# Designing a nanobody against YbaQ

The target is YbaQ, a putative bacterial HTH-type transcriptional regulator.

Target sequence: MSETDTRVSHPGLILKASFMDPLGISINRLARLIHVPPNRISAIVNGKRAITADTALRLERFFGIAAKNWMHLQADYDLDVERRESWLKIAASITPGNKKA

Starting nanobody, numbered sequentially: QVQLVQSGGGLVQAGGSLRLSCAASVRLSSLGEMGWYRQAPGKQRELVADIFIASFTYYADSGKGRFTISRDNAKNTVYLQMNRLKPEDTAVYYCHARVLFDADAEAWGQGTQVTVSS

All structures and rankings here are computed predictions of binding, not measurements.

## Trial 1

The binder swaps Glu33→Asp (CDR1), Phe56→Ile (CDR2) and Arg98→Lys (CDR3) together rank worse than the start. Originally, Glu33 hydrogen-bonds to target Asn69, Phe56 rests on target Ile14 and Leu73, and Arg98 lies along the target loop at Ile65 and Ala66. The variant has no reliable placement. Each replacement is smaller and may fall short of its partners, but their effects cannot be separated.

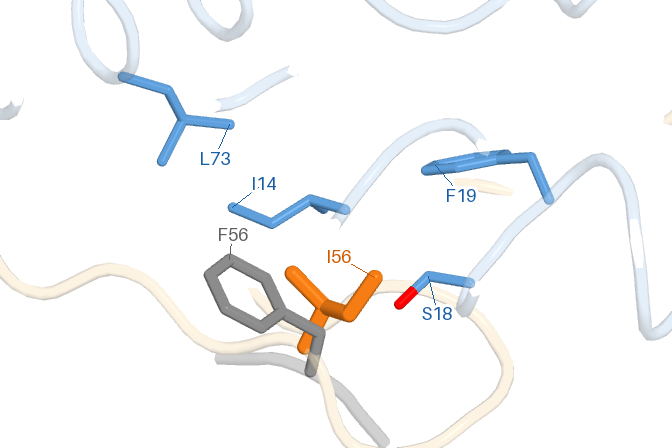
Phe56→Ile, overlaid on the earlier pose near target Ile14, Ser18, Phe19 and Leu73, with the old side chain gray, the new orange and the target blue. Throughout, dashed lines are the polar contacts of just the one model drawn; the description keeps to bonds found in a majority of the models.

## Trial 2

Ser30→Arg, in CDR1, leaves the ranking essentially unchanged. Neither side chain touches the target consistently, so the added charge apparently finds no partner. The starting sequence remains the working design.

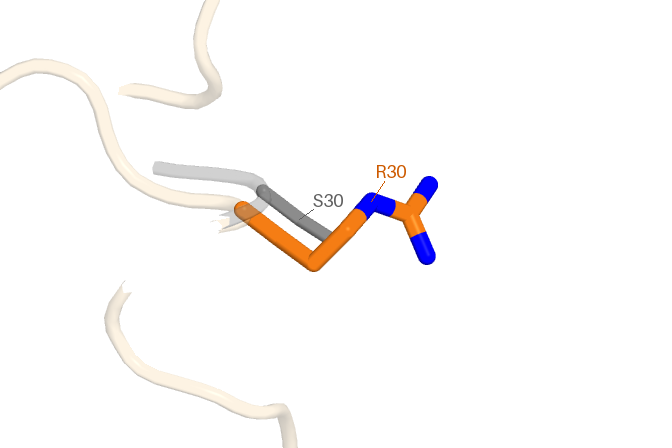
Ser30→Arg, with no target residue close enough to draw.

## Trial 3

With Tyr58→Met in CDR2, the design ranks far better. Tyrosine sits against target His72 and Leu73, while methionine keeps Leu73 and reaches Asn69. A slim, flexible side chain probably fits this helix surface more closely than a rigid ring. Met58 enters the working design.

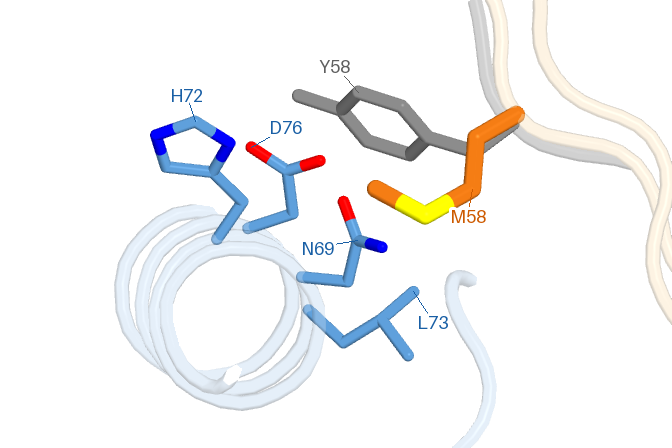
Tyr58→Met beside target Asn69, His72, Leu73 and Asp76.

## Trial 4

Leu28→Ile (CDR1), Met58→Tyr and Val99→Tyr (CDR3) rank far worse in combination. In the working design, Leu28 has no lasting contact and Val99 only grazes target Phe63 and Gly64. The variant's position is uncertain. Undoing the favorable Met58 swap is a likely cause, though the other swaps may contribute.

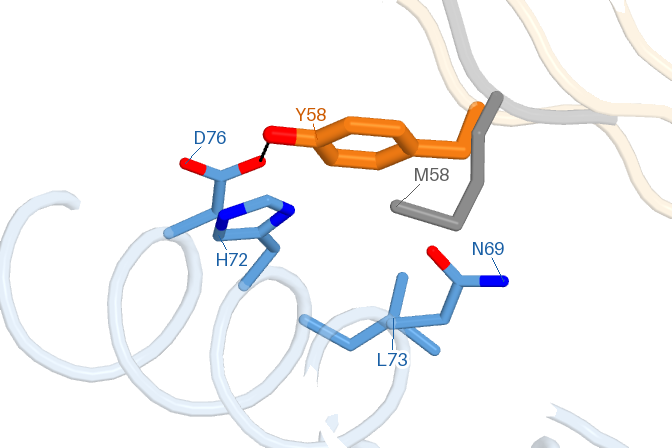
Met58→Tyr near target Asn69, His72, Leu73 and Asp76.

## Trial 5

The CDR2 swaps Phe52→Tyr, Ala54→Ser and Met58→Tyr also rank far worse. Phe52 touches target Phe19, Ile65 and Asn69, but Tyr52 keeps only Phe19, and binder Ile53 leaves target Ser18 and Leu23. Hydrogen bonds do appear, from Ser54 to target Ser18, Tyr58 to target Asp76, and binder Asp50 to target Asn69. They seem not to repay the lost packing, perhaps because polar groups must shed water to pair.

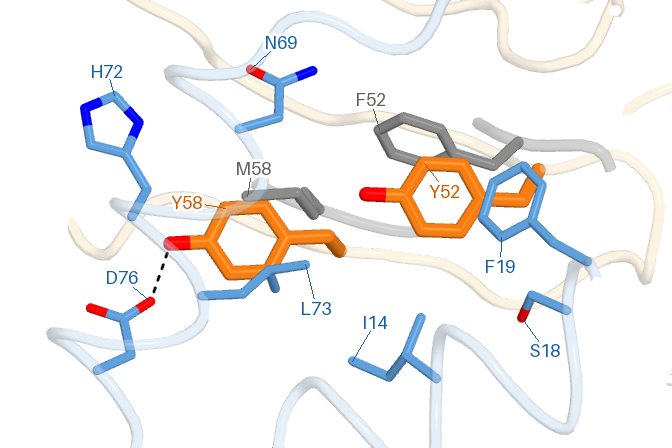
Phe52→Tyr and Met58→Tyr among target Ile14, Phe19, Asn69, Leu73 and Asp76.

## Trial 6

Combining Phe52→His, Phe56→Tyr and, in CDR3, Ala103→Gly gives a far worse ranking. No dependable pose emerges. Both phenylalanines occupy largely nonpolar surfaces, around target Phe19 and Leu73 respectively, which may disfavor more polar rings. Glycine also removes the methyl group that meets target Arg61.

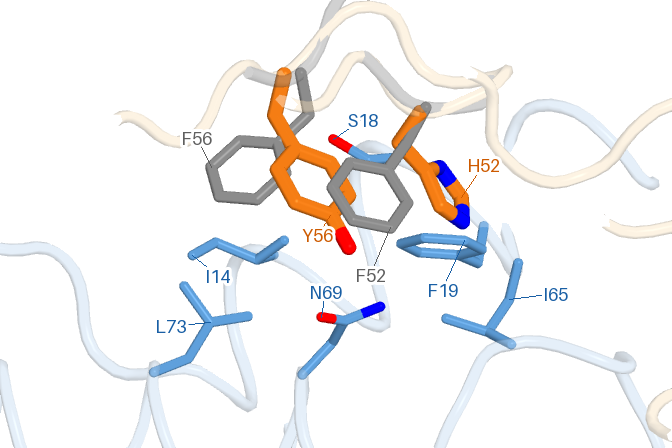
Phe52→His and Phe56→Tyr, overlaid on the earlier pose near target Ile14, Phe19, Ile65 and Leu73.

## Trial 7

A variant carrying Glu33→Ile, Ala103→Asn and Asp104→Gln (CDR3) ranks far worse. Its binding mode is unresolved. Isoleucine cannot make Glu33's hydrogen bond to target Asn69, and neutral glutamine cannot make Asp104's salt bridge to target Arg61. Either loss could matter, as could the added polarity at 103.

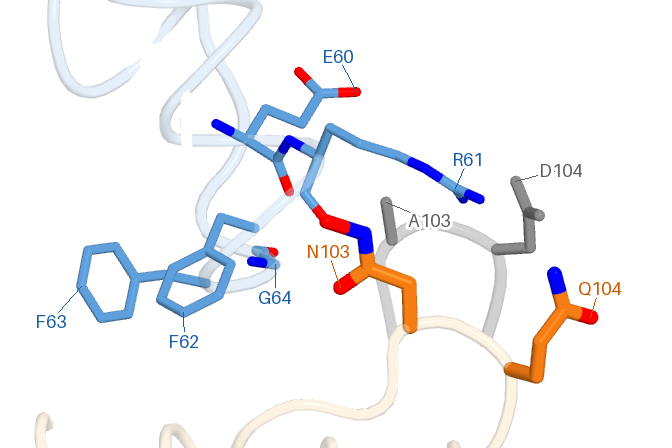
Ala103→Asn and Asp104→Gln beside target residues Glu60 through Gly64.

## Trial 8

Phe52→Thr, Met58→Leu and Asp104→Thr leave the design ranking far worse. The model cannot place it with confidence. Threonine offers much less surface than Phe52 presents to target Phe19 and Ile65, branched leucine may not fit where Met58 does, and the charge facing target Arg61 disappears. No single swap can be blamed.

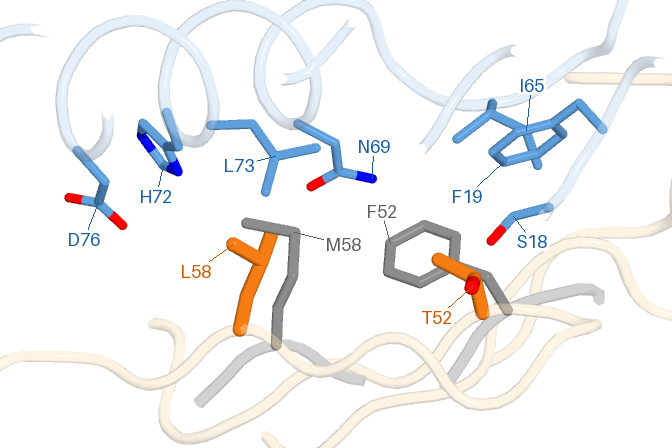
Phe52→Thr and Met58→Leu near target Phe19, Ile65, Asn69 and Leu73.

## Trial 9

On its own, Phe101→Pro in CDR3 ranks far worse. Phe101 nestles among target Leu23, Ile25, Phe62 and Phe63, and its backbone hydrogen-bonds to that of Phe63. Proline lacks both the aromatic ring and a backbone NH, which plausibly explains why no stable placement is found.

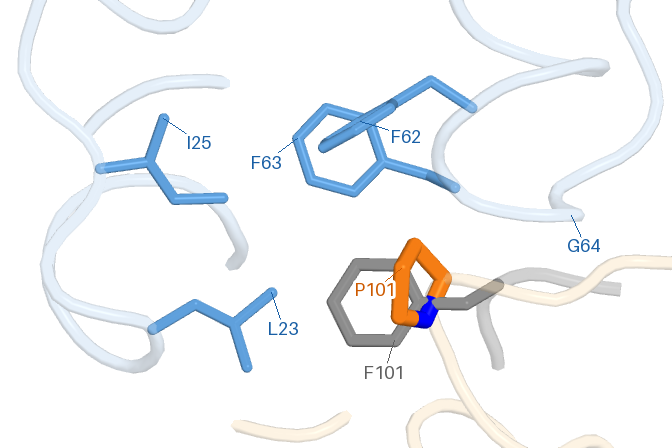
Phe101→Pro beside target Leu23, Ile25, Phe62 and Phe63.

## Trial 10

The ranking is far worse with Gly32→Tyr (CDR1), Phe52→Ile and Met58→Ile. Gly32 only brushes target Ile65, and tyrosine may not fit there. The isoleucines remain hydrophobic but branch near the backbone, unlike the residues that reach target Asn69. Without a trustworthy pose, these explanations remain tentative.

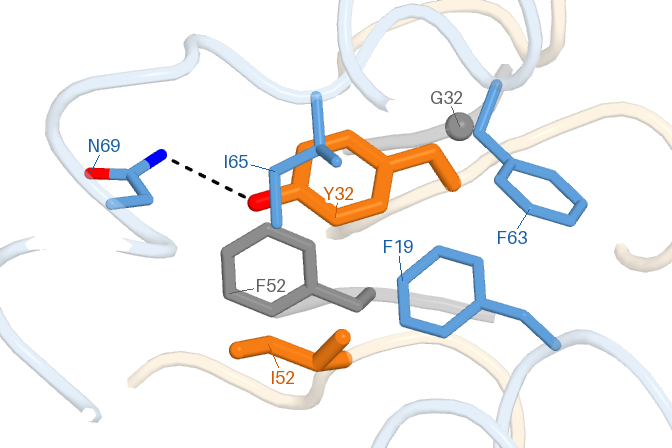
Phe52→Ile and Gly32→Tyr near target Phe19, Phe63, Ile65 and Asn69.

## Trial 11

Ala103→Phe ranks better. Alanine touches target Arg61, whereas the larger ring spreads across target Glu60, Gly64 and Ala66. That broader coverage seems to outweigh the loss of the binder's Asp104 salt bridge and of Phe101's contact with target Ile25. The working design takes on Phe103.

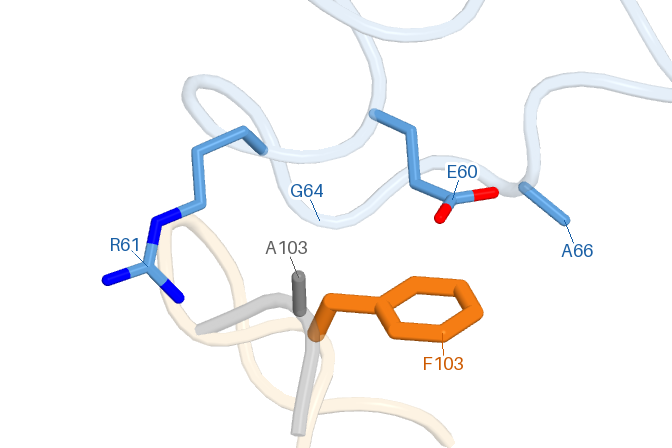
Ala103→Phe beside target Glu60, Arg61, Gly64 and Ala66.

## Trial 12

Together, Gly32→Ser, Ile53→Tyr (CDR2) and Phe103→Ala rank better. Ser32 hydrogen-bonds to the backbone of target Gly64 and lies against Gly64 and Ile65. Tyr53 keeps isoleucine's contacts with target Phe19 and Leu23 and adds Pro22, while Ala103 returns to target Arg61.

Binder Glu33 also gains a hydrogen bond to the target's Ala66 backbone, and binder Asp50 gains one to Asn69, suggesting a closer fit along the loop. This trial cannot apportion credit, and all three swaps pass into the working design.

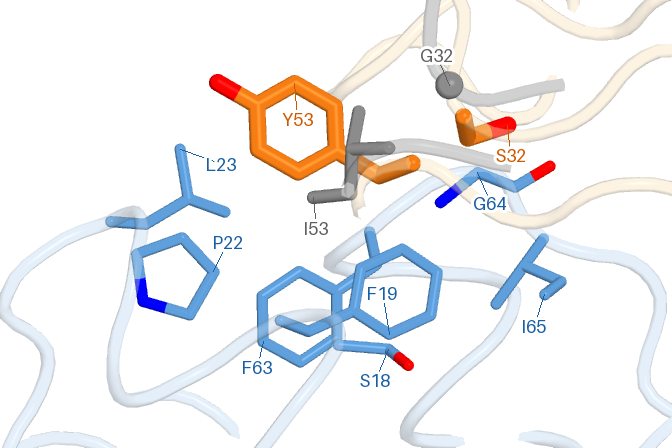
Ile53→Tyr and Gly32→Ser near target Phe19, Pro22, Leu23, Gly64 and Ile65.

## Trial 13

Glu33→Met ranks worse. Methionine still touches target Ile65 but gives up the hydrogen bonds to Ala66 and Asn69, and neighboring binder Ser32 loses its hold on target Gly64. The carboxylate thus appears to help position CDR1 in a way that nonpolar contact cannot.

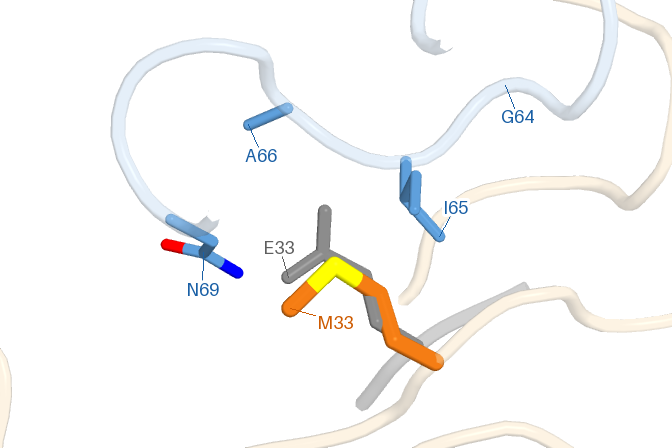
Glu33→Met beside target Gly64, Ile65, Ala66 and Asn69.

## Trial 14

After Ser32→Tyr, the design ranks far worse. Serine fits closely against target Gly64 and Ile65, whereas the tyrosine variant has no convincing pose. Both carry a hydroxyl, but tyrosine holds it beyond a bulky ring that probably crowds the loop.

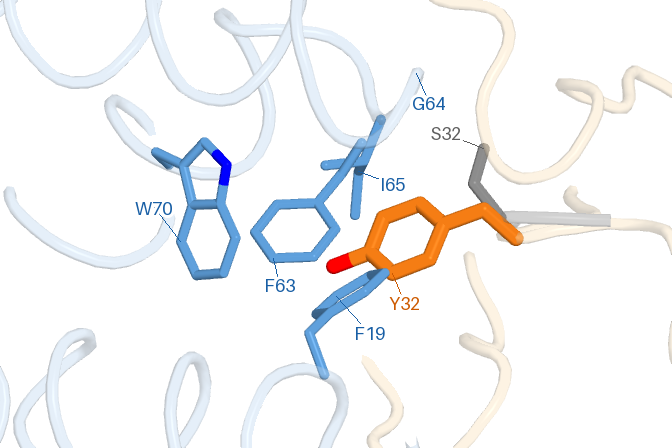
Ser32→Tyr, overlaid on the earlier pose near target Phe19, Phe63, Gly64, Ile65 and Trp70.

## Trial 15

The reversion Ser32→Gly ranks worse. Glycine loses the hydrogen bond to target Gly64 and only skims Phe19 and Ile65, while binder Phe52 slips off target Ser18. This isolates a contribution from Ser32, which seems small enough to fit yet able to reach the target backbone.

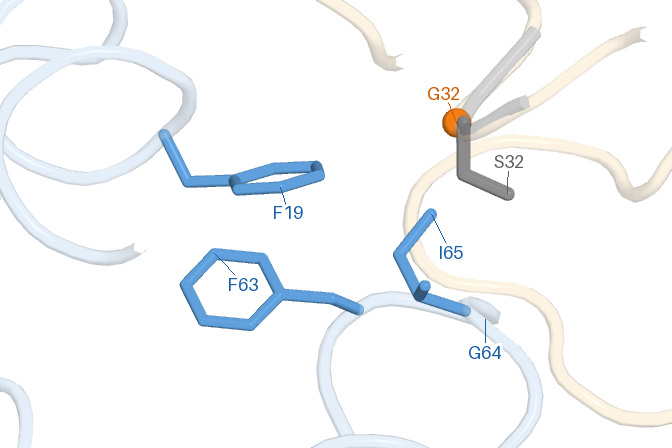
Ser32→Gly near target Phe19, Phe63, Gly64 and Ile65.

## Trial 16

Reversing a charge with Arg98→Glu produces a far worse ranking. Arg98 stretches along target Gly64, Ile65 and Ala66, but the variant cannot be reliably positioned. Glutamate is shorter and may be repelled by nearby target Glu60. Since Arg98 shows no salt bridge, shape could matter as much as charge.

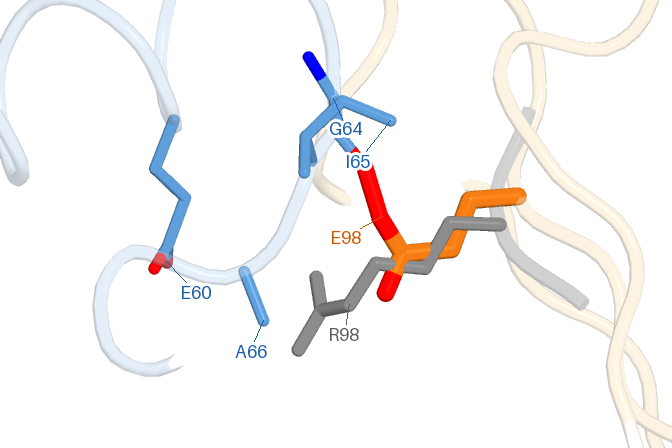
Arg98→Glu near target Glu60, Gly64, Ile65 and Ala66.

## Trial 17

Tyr53→Thr, Arg98→Tyr and Ala103→Val jointly rank far worse. Tyr98 retains arginine's loop contacts, and Val103 touches target Gly64 as well as Arg61. Thr53, however, abandons target Phe19, Pro22 and Leu23 and merely grazes Ser18. Binder Glu33 loses its bond to target Ala66, and binder Phe52 leaves target Leu73. The uncovered patch at 53 is a plausible cause, though unproven.

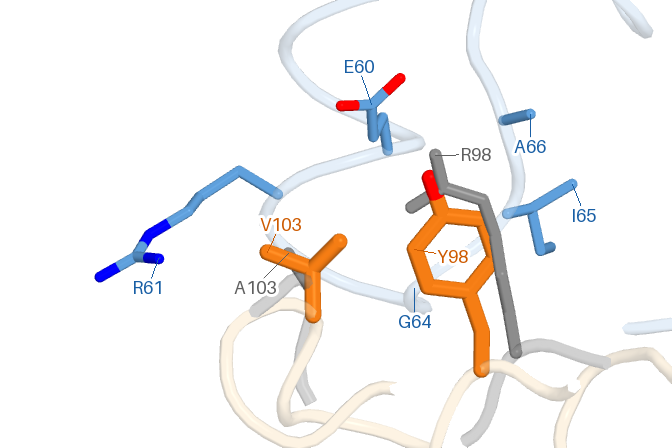
Arg98→Tyr and Ala103→Val beside target Glu60, Arg61, Gly64, Ile65 and Ala66.

## Trial 18

Phe101→Ala ranks far worse. As with proline, the model finds no secure pose. Alanine could still make the backbone hydrogen bond to target Phe63, so the two results together point to the ring's packing against target Leu23, Phe62 and Phe63.

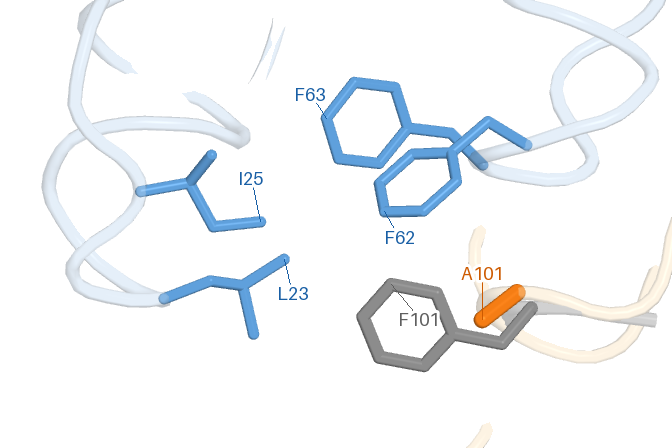
Phe101→Ala beside target Leu23, Ile25, Phe62 and Phe63.

## The final design

The best design comes from trial 12 and carries Gly32→Ser, Ile53→Tyr and Tyr58→Met. It ranks far better than the start, and its interface is predicted with confidence.

Final sequence: QVQLVQSGGGLVQAGGSLRLSCAASVRLSSLSEMGWYRQAPGKQRELVADIFYASFTMYADSGKGRFTISRDNAKNTVYLQMNRLKPEDTAVYYCHARVLFDADAEAWGQGTQVTVSS

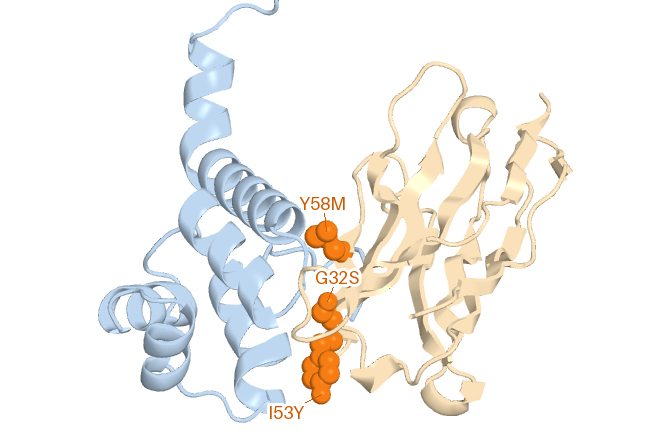
The final complex, with the target pale blue, the binder pale orange and side chains changed from the start as orange spheres.

## What YbaQ wants from a binder

The predictions favor hydrophobic coverage of the target's helices. Binder Phe101 needs its ring against target Leu23, Phe62 and Phe63, and flexible Met58 suits target Asn69, His72 and Leu73 better than tyrosine. Phe52, Tyr53 and Phe56 cover the surface formed by target Ile14, Phe19, Pro22, Leu23 and Leu73, although they change only in combined swaps, so their individual worth is less certain.

Around the target's Gly64–Ala66 loop, the predictions favor well-placed polar groups: a small hydroxyl at binder position 32, glutamate at 33 and a long arginine at 98. Binder Asp50 also hydrogen-bonds to target Asn69. Position 103 accepts alanine or phenylalanine, and Asp104's salt bridge to target Arg61, though present in the final model, appears dispensable with Phe103.

The rankings argue against bulk at 32, a nonpolar residue at 33, negative charge at 98, a small side chain at 101, and trading close packing in CDR2 for extra hydrogen bonds.